Side-chain replacements in a nanobody against 8-oxo-dGTP diphosphatase

The target was 8-oxo-dGTP diphosphatase, an enzyme that breaks down an oxidized nucleotide before it can enter DNA.

Target sequence: MKKYNIIVVFDKTEKRILMCKRAKNPFKGKFNFVGGKVEQGETEDAAAYRELYEETGISKEDIILTRLMDFKYYTNDLELEVYSGKLNKDVTLVEEINKLSWIDRTENFCDMERFAGKSNIEHILQIVESYKEVTLK

Starting nanobody: EVQLVESGGGLVQPGGSLTLSCAASGFSISDYILAWYRQAPGKKRELVAGVSSGGITHYMDSVKGRFTISRDNAKNSVYLQMNSLRAEDTAVYYCAAIFELIEDLEYWGQGTLVTVSS

Co-folded model of the target and the binder:
Amino acid sequence: MKKYNIIVVFDKTEKRILMCKRAKNPFKGKFNFVGGKVEQGETEDAAAYRELYEETGISKEDIILTRLMDFKYYTNDLELEVYSGKLNKDVTLVEEINKLSWIDRTENFCDMERFAGKSNIEHILQIVESYKEVTLK
Amino acid sequence: EVQLVESGGGLVQPGGSLTLSCAASGFSISDYILAWYRQAPGKKRELVAGVSSGGITHYMDSVKGRFTISRDNAKNSVYLQMNSLRAEDTAVYYCAAIFELIEDLEYWGQGTLVTVSS
């Protein structure tokens, strides 16, 4: 089963979510979560921190990541591992390839002109909200 | 085994029409962006058209109004209807699937040749 992660990062206030803009067409400029592939020989937690650092410059000192849930897509032989966390301080972001934006949590994340997926982002955020006492320390 | 298999390519006269099909096997296309790319001899591969998992479409400027991308999740397939074909549309056409939430997860077909010639 191929393993990928997504990482839901809240700012210190919990009012904004870190998102990246798709750099390539089709749908260049649409927002998505930070994330990537779990590499061979890598633990899932190490992969989540590595992807976050590579794409954003956010390090282990800035955030505690909690693995909240896994989505298993059996017909795709795919596991999508969801991590979440809240920054413990304001940070200077370091972009890799995709541009980064802080997005207000009240945005319409089902807006398919602006956000990836149909409603997957909104669904994930609702679950993260339901468990924030565990996932946002 | 994950596969994308294109079909429907061939020789067609200028002004003619072709429908390209791409059938996916070994995975479900439901959460994927589906796209058609093309590569003419000596050129870089370029995006032709894309359709999101939610049905939002995107086209390169030179094909707008002539080409239509569509998806059929129940048949696990994507199509490209090509009308008003021009010599400049001659290329190998590739089907691609890109996971909506993880852009690095992508699959590619082997391509089908379209030749527009009198």

The modelled site spanned target strands (including Y4, R22, K30, N32, Y73, L78 and L80), loops (around F27, N76 and G117) and helices (E51, N120 and I121). Numbering runs sequentially along each chain, without an antibody scheme. Every structure and binding outcome here came from computation, not experiment. Each variant was built on the best design so far, called the baseline, beginning with a nanobody that could not be placed reliably on the target.

After G54→A/E100→Y, in CDR2 and CDR3, the binder showed a loss in predicted affinity relative to the start. Neither design had a trustworthy pose, so contacts could not explain the difference.

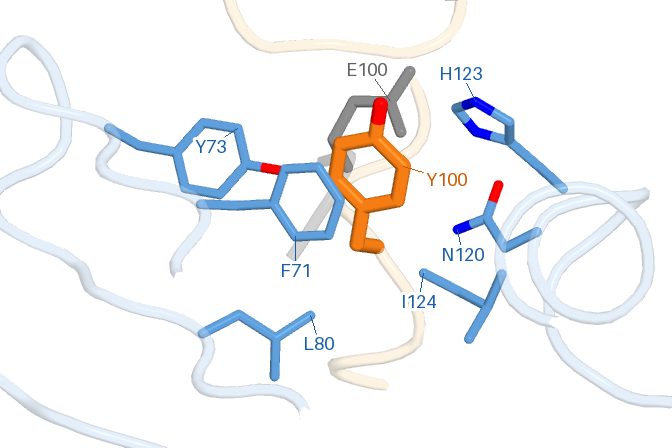
E100→Y near target Y73, L80 and N120, with the old binder laid onto the new pose (old side chain gray, new orange, target residues blue). Only one of the repeated predictions is pictured each time, with dashes for its possible hydrogen bonds; the description keeps to bonds found in a majority of the models.

According to the prediction, F27→Q/Y32→V/S52→V made the binder worse at holding the target. It removed two aromatic rings from CDR1 and a hydroxyl from CDR2, but the placement remained too uncertain to say which mattered.

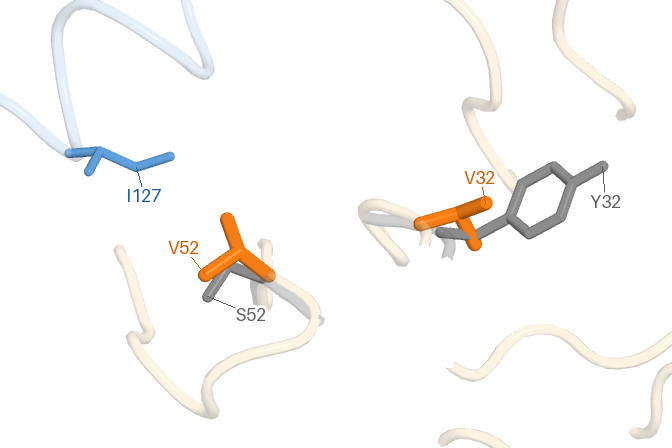
S52→V and Y32→V with target I127, the old binder laid onto the new pose.

The computed binding call for F27→Y/I102→E was a loss. CDR1 gained a hydroxyl and CDR3 traded a hydrophobic side chain for an acid, again with no dependable contacts to interpret.

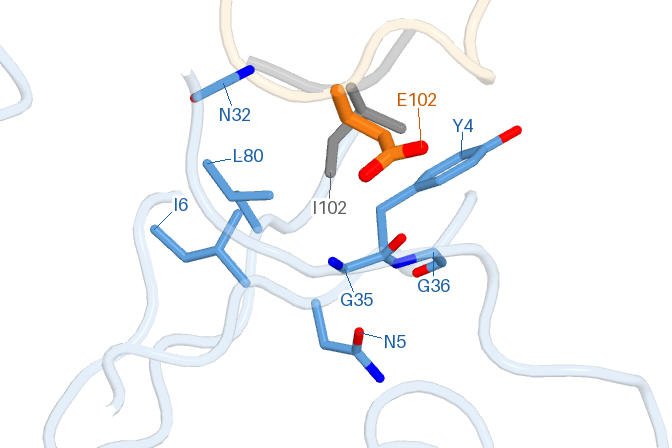
I102→E with target Y4, I6, N32 and L80.

With I98→N introduced in CDR3, the model gave looser binding. A polar amide replaced a branched hydrocarbon, the pose stayed unresolved, and the start remained the baseline.

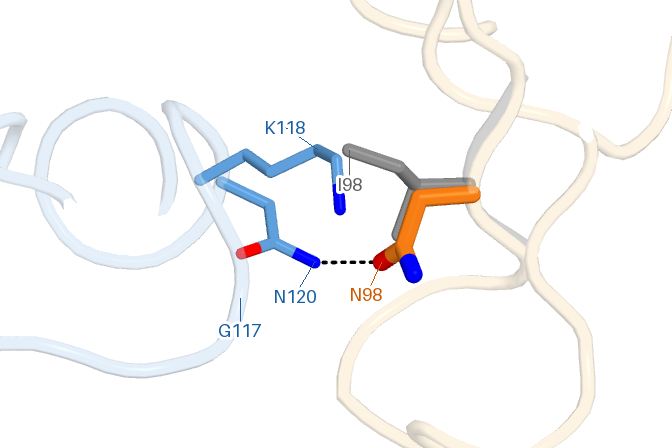
I98→N with target G117, K118 and N120, the old binder laid onto the new pose.

Relative to the baseline, S52→D greatly strengthened the predicted association. The complex now had a well-defined pose, in which D52 of CDR2 formed a salt bridge with target K30 and rested against target F27 and M112. As the only replacement, it earned the credit. A carboxylate can pair with lysine's positive charge in a way that serine's hydroxyl cannot, and this probably anchored the loop. D52 was carried forward.

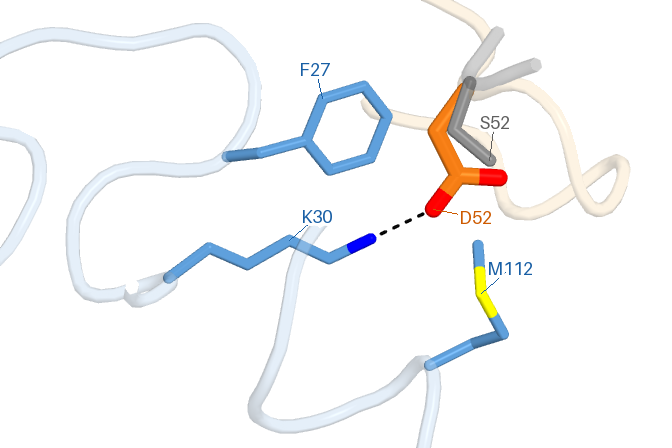
S52→D with target F27, K30 and M112.

After E100→W, the binder showed a large loss in predicted affinity. E100 in CDR3 had sat against target G117, hydrogen bonding to that residue's backbone, while its own backbone bonded to target N32. The variant had no reliable pose. A bulky indole cannot accept hydrogen bonds as a carboxylate does, and it may also have crowded this close approach.

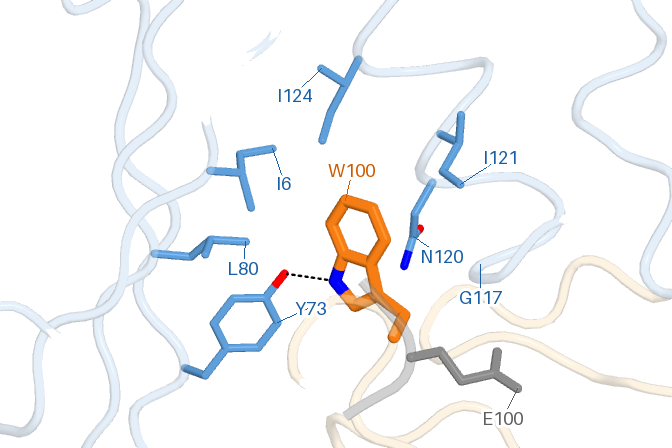
E100→W with target Y73, G117, N120 and I121.

The prediction was that D52→E/S53→R/I56→F made the binder far worse at holding the target. In the baseline's CDR2, D52 had paired with target K30, S53 had touched target K118, and I56 had covered target F27 and M112. No clear placement survived. Arginine beside a lysine may have been repelled, or the longer acid and larger ring may have fitted poorly.

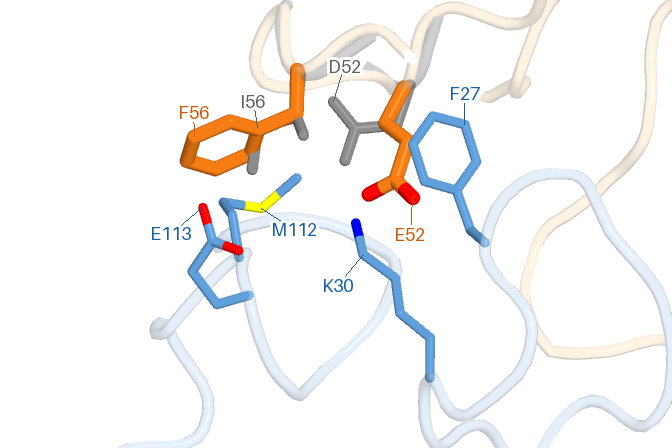
I56→F and D52→E with target F27, K30, M112 and E113, the variant laid onto the earlier pose.

For V51→F/T57→Y/E103→Q, the computed call was a large loss. Binder V51 and T57 in CDR2 had only grazed target F27, whereas E103 in CDR3 had made a salt bridge with target R22 and a hydrogen bond to target N98. Glutamine keeps glutamate's shape without its charge, which could explain why the pose became uncertain, though the two new rings could also have been responsible.

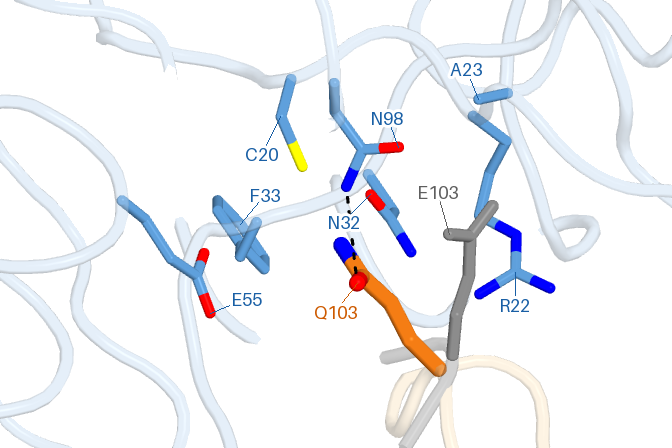
E103→Q with target R22, N32 and N98.

Introducing E100→I/I102→E gave much looser modelled binding and no dependable pose. Binder E100 had hydrogen bonded to the backbone of target G117, and I102 had nestled among target Y4, I6, F33 and G35. The pair seemingly mismatched both spots, putting hydrocarbon at a polar contact and charge in a largely hydrophobic patch.

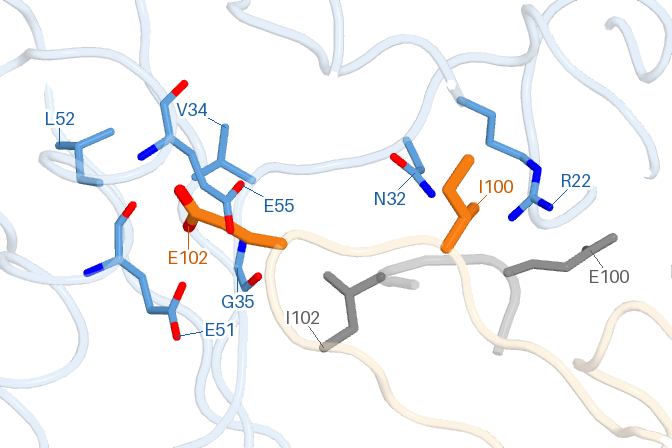
E100→I and I102→E with target R22, N32, E51 and E55, the variant laid onto the earlier pose.

Compared with the baseline, D52→I/D104→N sharply weakened the predicted association. D104 in CDR3 had lain against target Y4 and G36, close to the like charge of target E51, so neutralizing it might have eased repulsion. Isoleucine at 52, however, could not form the salt bridge to target K30, the likelier reason that the pose was lost.

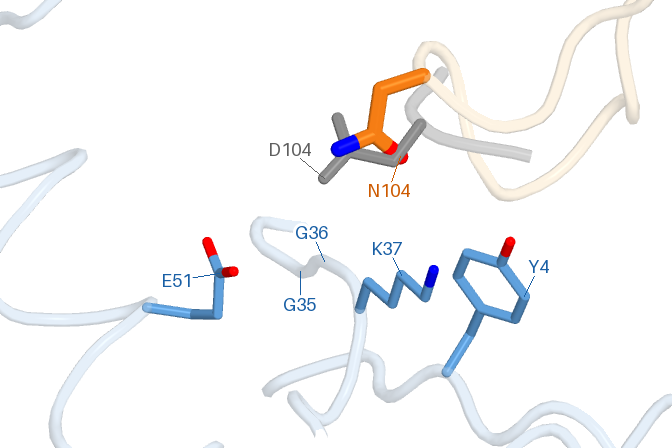
D104→N with target Y4, G36, K37 and E51.

After G50→L/L101→F, predicted affinity fell steeply. G50 in CDR2 had just brushed target P26 and F27, while L101 in CDR3 had contacted target N120 and I121 and shared a backbone hydrogen bond with target F33. Both replacements added bulk, so crowding was plausible, but the variant's structure was too uncertain to confirm it.

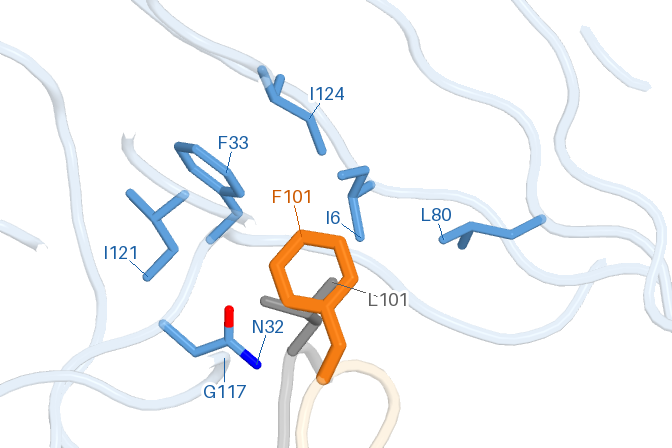
L101→F with target N32, F33, G117 and I121.

According to the model, G50→L/V51→A/E103→M left the binder much worse at holding the target, with no settled placement. The two CDR2 residues had made only marginal contact, while methionine removed the charge that had paired with target R22. Both neutral replacements at 103 had now fared badly, although leucine at 50 had also appeared in two losses.

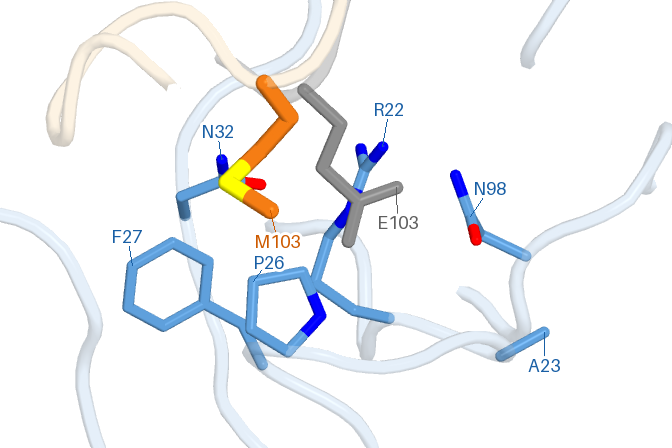
E103→M with target R22, P26, F27 and N98.

The predicted binding call for D52→L/G54→S was a heavy loss. Binder G54 had scarcely reached target M112, whereas D52 had held the salt bridge to target K30. Leucine resembles aspartate in outline but is uncharged, so the loss of a defined pose again pointed to that pairing, without clearing the serine.

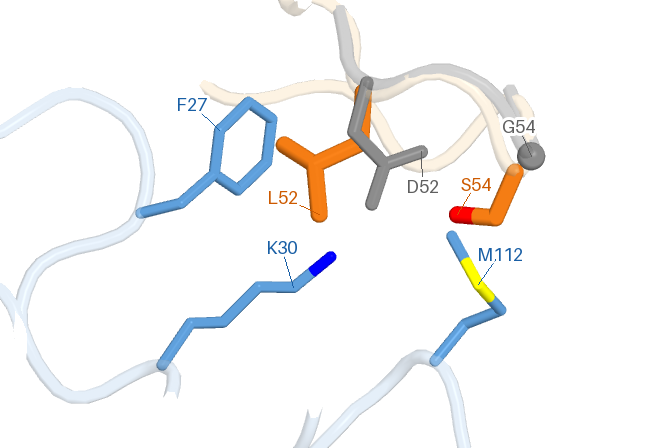
D52→L and G54→S with target F27, K30 and M112, the variant laid onto the earlier pose.

When H58→E/D104→E went in, the computed result was tighter binding. In CDR2, H58 had lain against target N25, P26 and F27. Glutamate kept the latter two contacts and added a hydrogen bond to the backbone of target F27. In CDR3, E104 gave up the packing on target Y4 and G36 and stayed near target E51, so relief of repulsion seemed an unlikely explanation.

Nearby, binder L101 switched its backbone hydrogen bond from target F33 to N32 and lost touch with target I121, while binder I102 exchanged target G35 for L80. Either the new CDR2 bond or this resettling of CDR3 could have helped, and both replacements joined the baseline.

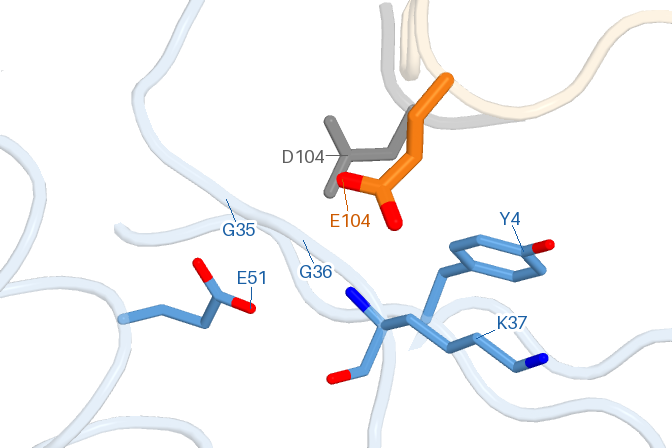
D104→E with target Y4, G36, K37 and E51.

Relative to that baseline, I33→D/G50→D/D52→M weakened the modelled association. I33 in CDR1 had leaned on target F27, and G50 had skimmed target P26 and F27, but neither new aspartate found a steady contact. M52 lost the salt bridge and met target K118 instead. The pose shifted, bringing binder S28 and D31 to target N76 and taking framework L47 off target N25. The acids probably suited the nonpolar proline and phenylalanine rings poorly.

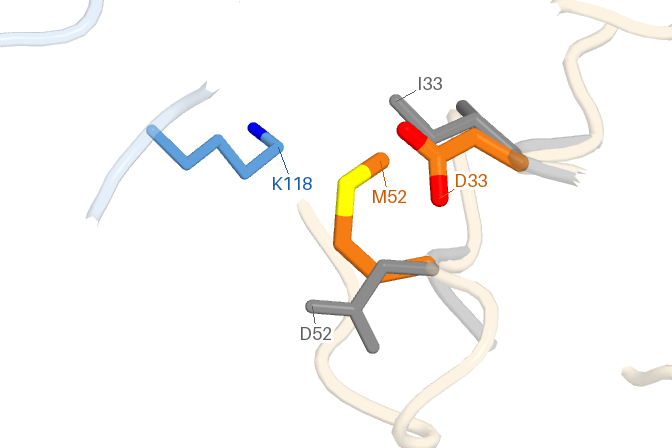
D52→M and I33→D with target K118, the old binder laid onto the new pose.

After F27→T/Y32→F/I56→L, the binder showed a gain in predicted affinity. Binder F27 in CDR1 had simply rested on target N76, whereas threonine hydrogen bonded to it. Position 32 remained at the fringe of that same residue, and L56 kept target F27 while trading target M112 for E113.

Binder S28 gained backbone hydrogen bonds to target T75 and N76, and framework Y37 bonded to the backbone of target N25. In exchange, binder I102, L105 and Y107 lost contacts with target I6, Y4 and N76, respectively. The smaller threonine may have let CDR1 draw closer, though no variant isolated it. All three replacements were carried forward.

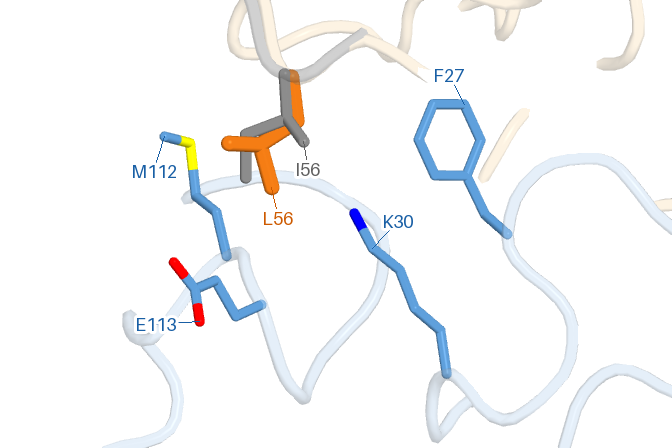
I56→L with target F27, K30, M112 and E113.

By the prediction, S28→G/I33→L/T57→E made the binder worse at holding the target. G28 kept both backbone bonds, L33 reached target P26 as well as F27, and position 57 still made little contact. Binder L105 regained target Y4, while E100 lost target A116. These small shifts did not clearly explain the result.

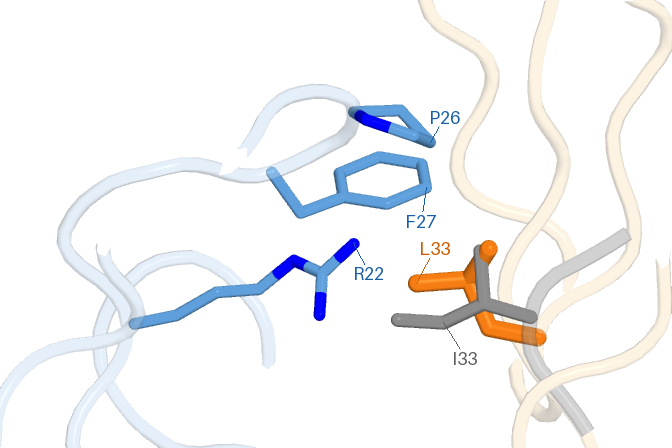
I33→L with target R22, P26 and F27.

The computed call for D52→M/I102→F was a large loss. M52 spread across target F27, K30, M112, A116 and G117 but made no salt bridge, and F102 added target I6 to the contacts with Y4 and L80. Binder F99 moved from target Y73 and L78 to L80, and binder S28 lost its bond to target T75. Broader packing apparently could not repay the lost interactions, although either replacement could have contributed.

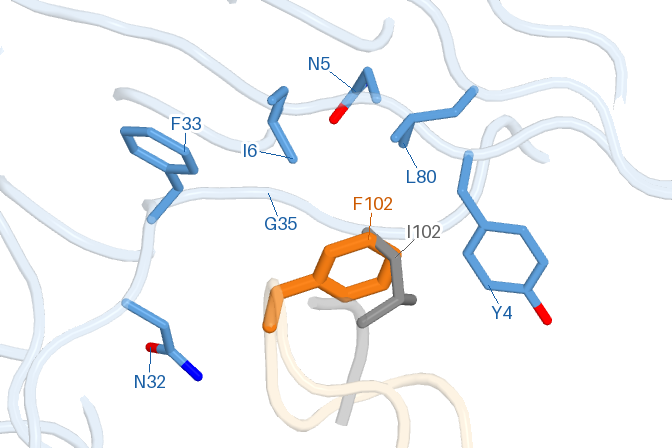
I102→F with target Y4, I6, F33 and L80.

The best design overall carried F27→T/Y32→F/S52→D/I56→L/H58→E/D104→E. It had a confidently modelled interface and was predicted to bind far better than the start.

Its sequence: EVQLVESGGGLVQPGGSLTLSCAASGTSISDFILAWYRQAPGKKRELVAGVDSGGLTEYMDSVKGRFTISRDNAKNSVYLQMNSLRAEDTAVYYCAAIFELIEELEYWGQGTLVTVSS

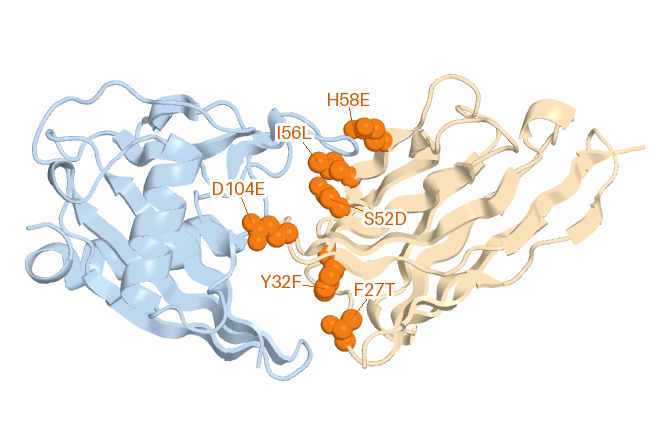
The whole final complex, with the target pale blue, the binder pale orange and side chains that differ from the start as orange spheres.

Against this target, the predictions most clearly favored aspartate at binder position 52, facing target K30. Every variant that replaced it lost ground, even with glutamate, though always alongside other changes. They also favored acids in CDR3, where the final E100 paired with target K30 and bonded to the backbone of target G117, and E103 paired with target R22.

Around those charges, the predictions favored hydrophobic side chains: binder F99 on target Y73 and L78, L101 on target N120 and I121, I102 on target Y4 and L80, and I33 and L56 on target F27. Hydrogen bonds from binder T27, S28, Y37 and E58 to the target's loops completed the interface, although their individual worth was untested. The changes to avoid, judged mostly from combined replacements, were removing the acids at binder positions 52, 100 or 103, putting acids at 33, 50 or 102, and adding bulk at 50, 101 or 102.